The antibody Fv described here covered two helical stretches and an adjoining loop on the RNA polymerase sigma factor 70 region 4 type 2 domain-containing protein from Micrococcales. All structures and effects on binding were computational predictions, and none was measured.

Target sequence: MSAMTAAAHEPSLRLSYARARLAEIDRMRQVYLASLDGLPQRDIAAAVHLSQASVHRMIVRARALGMEHESVEEVVLQRFVGQISTAQMLVRLASIESWVPRVIDPVDGVLPGDSRADLDELCEDGLISEDEVDQVLDARE

Starting design: VH: QITLKESGPTLVKPTQTLTLTCTFSGFLLSTDLVNVSWIRQPPGKALEWLALISLSDIKYNNPSLKSRLTVTKDTSKNQVVLTMTNMDPVDTATYYCARIEFVGSFDYWGQGTLVTVSS VL: DIQMTQSPSSLSTSVGDRVTITCRASQGISKELAWYQQKPGKAPKLLIYETSNLQSGVASRFSGSGSGTDFTFTISSLQPEDVATYFCQQSMEYPYTFGQGTKLEIK

Structure prediction before any mutation:
């Protein structure tokens, strides 16, 4: 197998990754929001077809990540999969209130990245361009 | 400087209806992601959870008292109201309101109000 | 309903001693367990949420552990201001339920 064969598949693999990651983020957010609204974890677990232990871990992680708020990763992925326009992405990224590390997860320890580190990683992965990153940073001044 | 304060009568007669109001400061029921609960403690006894009203107005009542309890929220006044019908001397207790920001843990409580039920 | 049983019901010990209080749930509650301190005539104060997380502003001598049905609350070195009643509370399902409490005194 040659590197040219892998390169031909990379766009499809990247899109598939982005779609799966967004679905995971959405499920985690919805589980967290339901928990905040007092829905018992047993009922949440039944609705999402997960164990109660998995729902608990998901809620703890979602709180540590501040998932009541939209993330940089989510917004970039939404644009990449075509759910929002480039203009909408740039406006939303400029509006995110904080670019500091979110929270240390009490179960998993230090979580990766702050918002700026996340944006740089997404750029390195080809999900947002350097020009677009520059536009976001300029708009946030 | 989050505070919760219970108000209402301290003495009621058997069969009367108790109405207690919890007034909040330092946060807003309209915009903050919190649930509010009523909890009572008979003198020298364990705490008993009574009811909860969620941020989206979903209501949960203790099944042992379900038909007697009504909880309502008035976000314009930043208040939650408990109504408990057909009071009995066994309902004599200190009544607290408390809030939940995360997973059923009561991070702030009111000072409590002693309600005595006697003829 | 989930019944919460605390042990011991009362405890008398010395300043500087390690204090251990246990809480047992009648059925599994995962990590949905909080610990409270209540002084006479006062409202309860949240010390620990989700089994082991220290509430903001609470002294580090307080800790919690456990999972499922068996939970432990520890004061690593008892201080005079720790004289109070301590109790656990489950939040796995409604109705939320509390342990009967452990009265802690200094000898």
């Amino acid at each position: 197998m040659s590197a040219m064969t892998a390169a031909a598949h990379e766009p499809s693999l990247r899109l598939s990754y982005a779609r799966a990651r967004l679905a995971e983020i959405d499920r985690m957010r919805q589980v967290y929001l339901a928990s905040l609204d007092g829905l018992p974890q047993r009922d949440i677990a039944a609705a999402v077809h997960l164990s109660q232990a998995s729902v608990h871990r998901m809620i703890v992680r979602a709180r540590a990540l501040g998932m009541e708020h939209e993330s940089v990763e989510e917004v970039v992925l939404q644009r990449f999969v075509g759910q929002i326009s480039t203009a909408q992405m740039l406006v939303r990224l400029a509006s995110i209130e904080s670019w500091v590390p979110r929270v240390i997860d009490p179960v998993d320890g230090v979580l990766p990245g702050d918002s700026r580190a996340d944006l740089d990683e997404l750029c390195e992965d080809g999900l947002i361009s350097e020009d677009e990153v520059d536009q976001v940073l300029d708009a946030r001044e | 400087q989050i505070t919760l304060k219970e108000s209402g009568p301290t003495l009621v007669k058997p069969t009367q209806t108790l109405t207690l109001t919890c007034t909040f400061s330092g946060f807003l029921l309209s915009t903050d992601l919190v649930n509010v609960s009523w909890i009572r403690q008979p003198p020298g006894k364990a705490l008993e959870w009574l009811a909860l009203i969620s941020l989206s107005d979903i209501k949960y009542n203790n099944p042992s008292l379900k038909s007697r309890l009504t909880v309502t929220k008035d976000t314009s006044k930043n208040q939650v109201v408990l109504t408990m019908t057909n009071m009995d001397p066994v309902d004599t207790a200190t009544y607290y309101c408390a809030r939940i920001e995360f997973v059923g843990s009561f991070d702030y409580w009111g000072q409590g109000t002693l309600v005595t039920v006697s003829s | 309903d989930i019944q919460m049983t605390q042990s011991p019901s009362s405890l008398s010990t010395s300043v500087g001693d390690r204090v251990t209080i246990t809480c047992r749930a009648s059925q599994g509650i995962s990590k949905e367990l909080a610990w409270y301190q209540q002084k006479p005539g006062k409202a309860p104060k949240l010390l620990i949420y989700e089994t082991s997380n220290l509430q903001s502003g609470v002294a580090s001598r307080f800790s919690g552990s456990g999972s499922g049905t068996d939970f432990t609350f520890t004061i690593s070195s008892l201080q005079p201001e720790d004289v109070a009643t301590y109790f656990c509370q489950q939040s796995m399902e409604y109705p939320y339920t509390f342990g009967q409490g452990t009265k802690l005194e200094i000898k």

Numbering is sequential along each chain, with binder residues marked VH or VL and target residues left unprefixed. At the start, CDR-H2 lay against L36 and D37, CDR-H3 met I59 and R63, and the VL loops faced G38, P40, Q41, R42, Q52 and H56. Each candidate was built on the best design so far, the working design, and compared with it.

The first candidate carried VL M92D, replacing a CDR-L3 methionine that rested against Q52. This swap was predicted to favor complex formation strongly and was kept. The aspartate formed a salt bridge with R42 and a hydrogen bond with Q52, while VL S30 came into contact with Q52. A short acidic side chain probably suited this polar, positively charged patch better than a hydrophobic one.

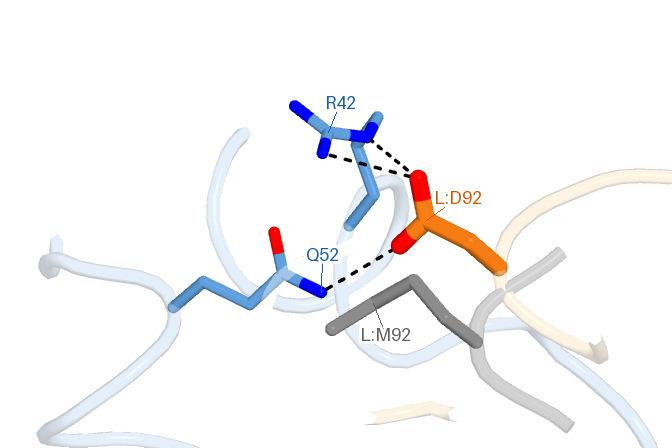
VL M92D beside R42 and Q52, with the old side chain in gray, the new one in orange and target residues in blue. In every panel, a dashed line is a polar contact in that particular model; the text follows the consensus of the predictions, so the two can differ.

VH N35G/F102W was combined with VL I29L/D92M. VH N35 had hydrogen-bonded to the L36 backbone, VH F102 had lain against I59 and R63, VL I29 had grazed R42 and Q52, and VL D92 had bonded to both. The predicted interaction suffered severely, and the variant could not be placed reliably on the target. Undoing the aspartate probably contributed, although the four effects could not be separated.

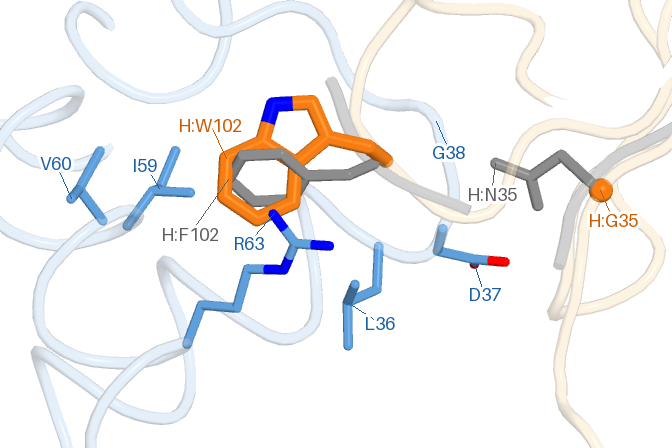
VH F102W and N35G, overlaid on the working design's pose, near L36, I59 and R63.

In VH L33K/S54G with VL E50P/S91D, the swaps replaced the contact of VH L33 with E68, the hydrogen bonds of VH S54 to D37 and VL E50 to H56, and a marginal contact of VL S91 with P40. This variant was expected to bind far less tightly than the working design. No dependable binding geometry emerged, but neither glycine nor proline can supply a side-chain hydrogen bond, which may explain part of the loss.

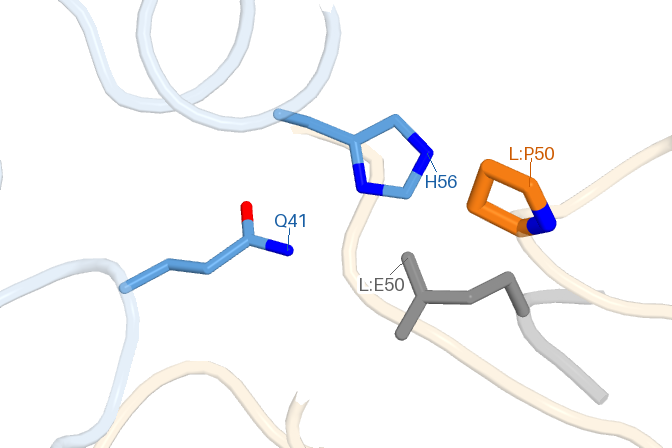
VL E50P with Q41 and H56.

Another candidate joined VH L55N/S56T/I58E to VL G28E. VH L55 had contacted L36 and D37, VH L55 and S56 had both hydrogen-bonded to D37, and VH I58 had brushed it; the VL G28 backbone had bonded to R42. Together the swaps were computed to disfavor complex formation heavily. The variant's contacts were too uncertain to read, though changing three neighbors of D37 at once may have disturbed the fit of CDR-H2.

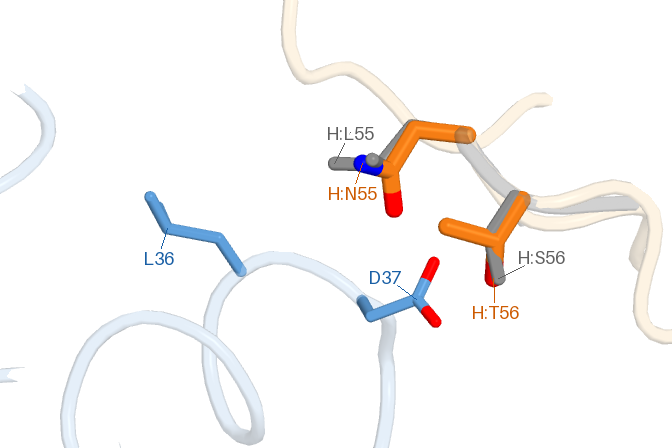
VH L55N and S56T, overlaid on the working design's pose, beside L36 and D37.

VH L33H/S54Y/F102W with VL E32H altered the VH residues touching E68, D37 and the pair I59 and R63, respectively, along with a VL glutamate hydrogen-bonded to Q41. The modelled interaction suffered greatly, leaving no trustworthy arrangement of the complex. Crowding by the larger rings and loss of polar contacts were both plausible causes, but no single swap could be blamed.

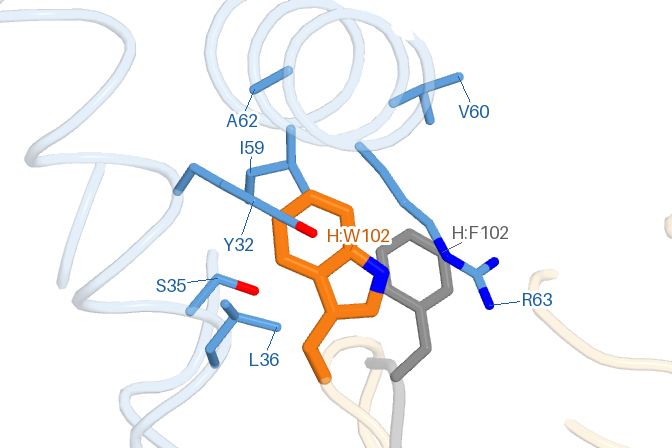
VH F102W, overlaid on the working design's pose, among Y32, L36, I59, V60 and R63.

VL S30F replaced a CDR-L1 serine that touched only Q52. The variant was predicted to bind more tightly and became the working design. The phenylalanine spread across Q52, A53 and H56, while VL E50 lost its packing against H56 but kept the hydrogen bond. The ring probably helped by covering helix surface that serine could not reach.

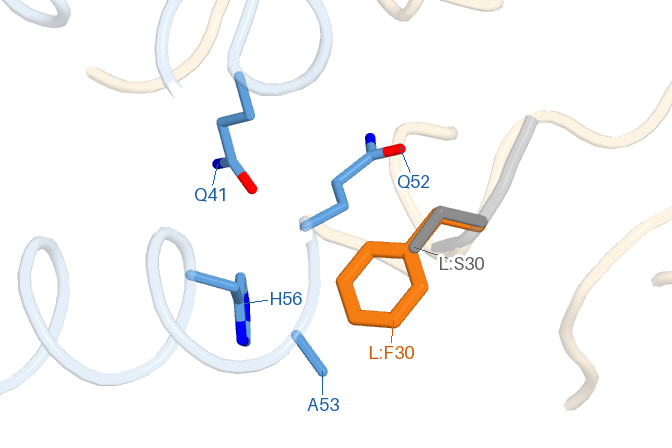
VL S30F with Q41, Q52, A53 and H56.

VH L55F exchanged the CDR-H2 leucine that lay against L36 and D37 and bonded to D37 through its backbone. In the prediction, complex formation was essentially unaffected, and leucine stayed. Phenylalanine touched the same two residues without the backbone bond, suggesting that the extra bulk offered no net advantage.

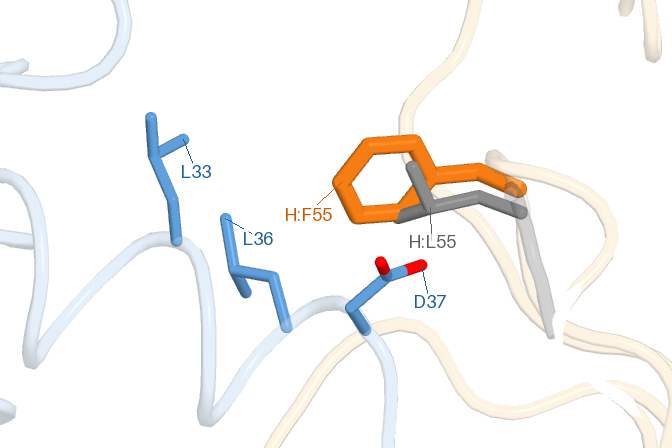
VH L55F with target residues L33, L36 and D37.

VH F102Y was then paired with VL F30M/Y94W/Y96W. VH F102 had contacted I59 and R63, and VL F30 had covered Q52, A53 and H56. In CDR-L3, VL Y94 had bonded to the G38 backbone and rested on P40, while VL Y96 had skimmed G38. The computed interaction suffered badly, with no reliable placement of the Fv. Two bulky tryptophans may have fitted poorly against the target loop, and losing the VL F30 ring may have added to the cost.

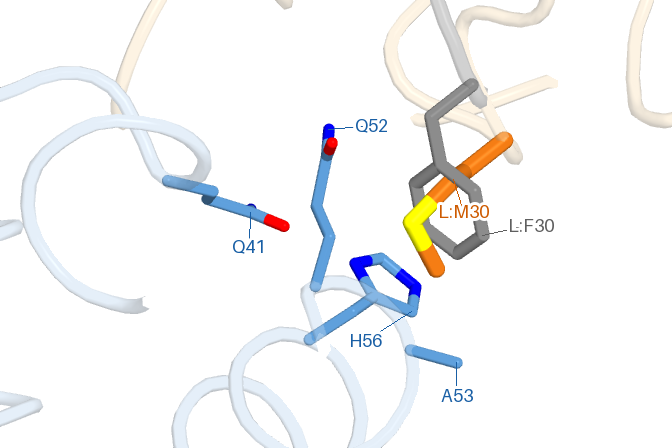
VL F30M with Q41, Q52, A53 and H56.

VL F30N put a small amide in place of the ring spanning Q52, A53 and H56. The variant was expected to bind less tightly than the working design and was set aside. Asparagine touched and hydrogen-bonded to Q52 alone, and VL E50 regained its packing against H56. These contacts apparently did not make up for the lost coverage of the helix.

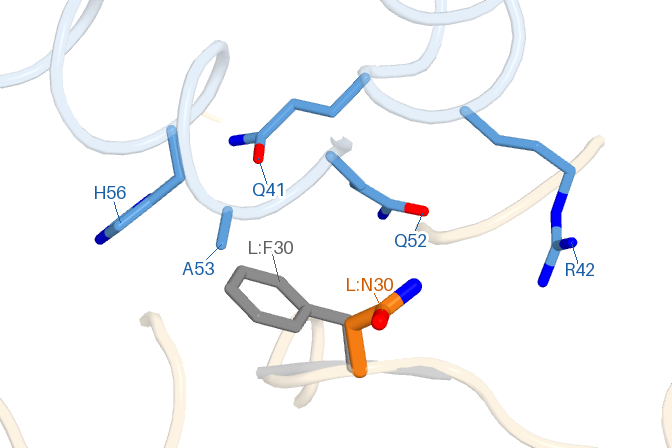
VL F30N with Q41, R42, Q52, A53 and H56.

VH I58R changed a CDR-H2 isoleucine that only just reached D37. The swap left predicted complex formation about the same and was not retained. Arginine made a salt bridge with D37 and leaned on L39, so the contacts alone did not explain the result. The cost of desolvating and ordering a long charged side chain may have offset them.

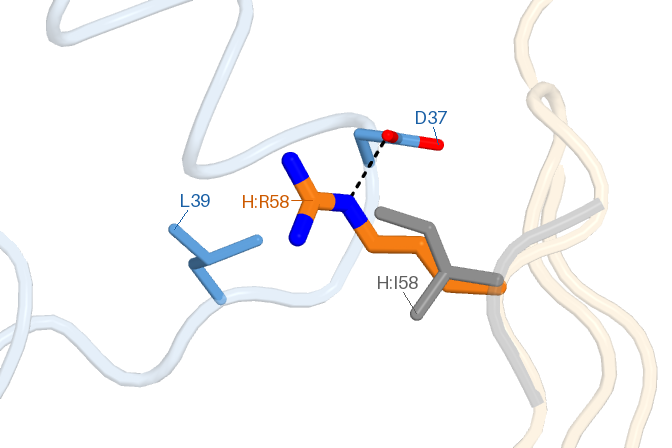
VH I58R with D37 and L39.

VL F30Y added a hydroxyl to the ring lying over Q52, A53 and H56. The modelled interaction was largely unaffected, and phenylalanine remained. Tyrosine covered the same three residues, consistent with the ring supplying the benefit and the hydroxyl adding little.

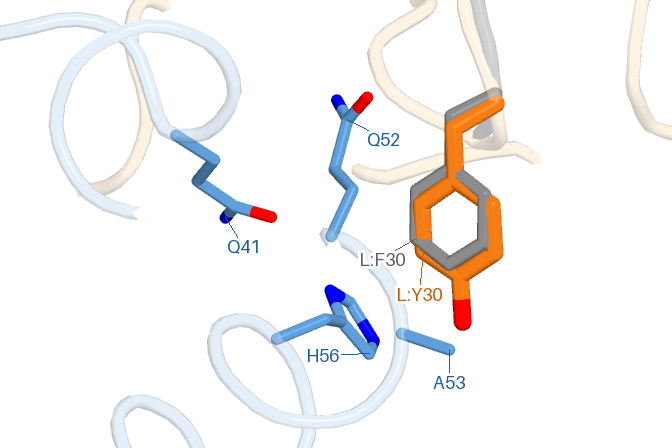
VL F30Y with Q41, Q52, A53 and H56.

VH L55H/V103L was combined with VL G28D/E50D. VH L55 had contacted L36 and D37, VH V103 in CDR-H3 had grazed Q41, the VL G28 backbone had bonded to R42, and VL E50 in CDR-L2 had bonded to H56. This variant was predicted to bind more tightly than the working design, and all four swaps were carried forward.

VH H55 touched and hydrogen-bonded to D37 but no longer rested on L36, and VH L103 lightly met Q41, H56 and I59. VL D28 kept the backbone bond and added a salt bridge to R42, while VL D50 both bonded to and pressed against H56. Elsewhere, VH I58 settled against D37, and VH Y60 and VL Y94 against G38. Further charge pairing at R42 and a closer fit around D37 were plausible reasons, although no swap was tested alone.

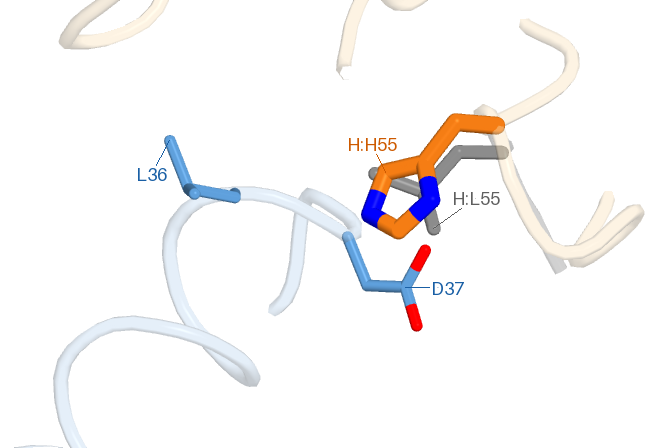
VH L55H with L36 and D37.

VH F102Y, by itself, modified the CDR-H3 ring that lay against I59 and R63. It was computed to leave complex formation much as before and was not adopted. Tyrosine retained the contact with R63 but not I59, and VH I58 no longer rested on D37. The position appeared to tolerate a hydroxyl without profiting from it.

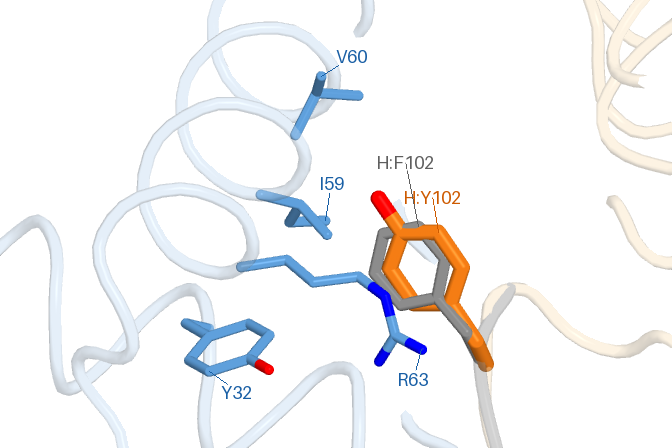
VH F102Y with Y32, I59, V60 and R63.

VH S54K/H55Y with VL I29Y/F30G replaced two VH hydrogen-bond partners of D37, a VL isoleucine in slight contact with R42, and the VL ring over Q52, A53 and H56. The variant was expected to bind far less tightly than the working design, and its position on the target was unresolved. Removing the ring probably hurt, as it had with asparagine, and larger side chains may have crowded D37.

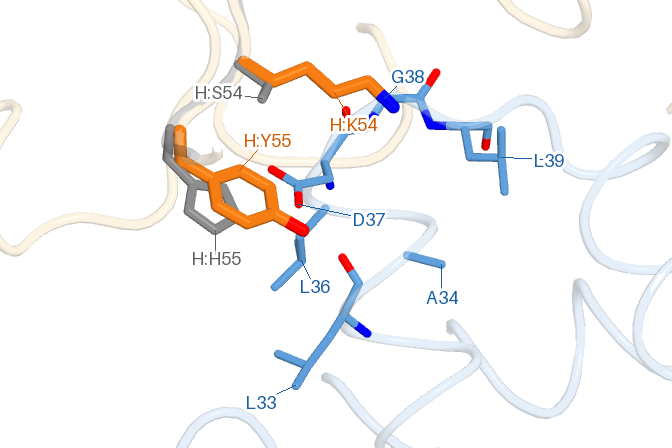
VH H55Y and S54K, overlaid on the working design's pose, near L36, D37, G38 and L39.

The best design overall carried VH L55H/V103L and VL G28D/S30F/E50D/M92D. It was predicted to bind far better than the starting design, with moderate confidence in the modelled interface.

Final design: VH: QITLKESGPTLVKPTQTLTLTCTFSGFLLSTDLVNVSWIRQPPGKALEWLALISHSDIKYNNPSLKSRLTVTKDTSKNQVVLTMTNMDPVDTATYYCARIEFLGSFDYWGQGTLVTVSS VL: DIQMTQSPSSLSTSVGDRVTITCRASQDIFKELAWYQQKPGKAPKLLIYDTSNLQSGVASRFSGSGSGTDFTFTISSLQPEDVATYFCQQSDEYPYTFGQGTKLEIK

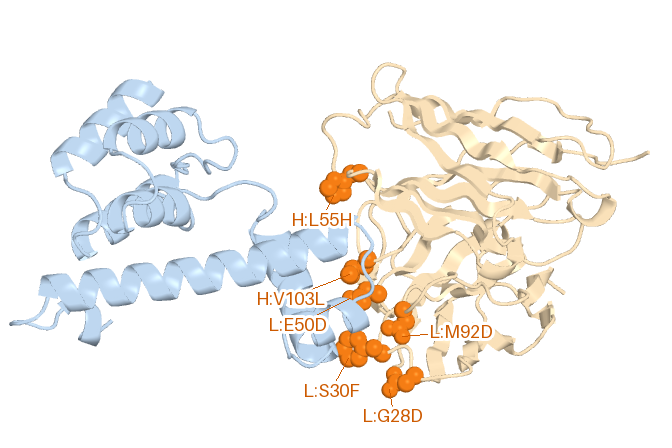
The whole final complex, with the target in pale blue, the binder in pale orange and side chains that differ from the start as orange spheres.

The predictions most clearly favored aspartate at VL 92, facing R42 and Q52, and phenylalanine or tyrosine at VL 30, covering Q52, A53 and H56. Aspartates at VL 28 and 50, histidine at VH 55 and leucine at VH 103 were favored only as a group. The preferred interface also kept small hydrogen-bonding residues at VH 54 and 56 around D37, asparagine at VH 35 by L36, glutamates at VH 101 and VL 32 for R63 and Q41, and rings at VH 102 and VL 94, although their individual importance was not established. Phenylalanine at VH 55 and arginine at VH 58 brought no predicted gain. The predictions argued against methionine at VL 92, small side chains at VL 30, and combinations that replaced established hydrogen-bonding side chains with glycine, proline or much bulkier residues.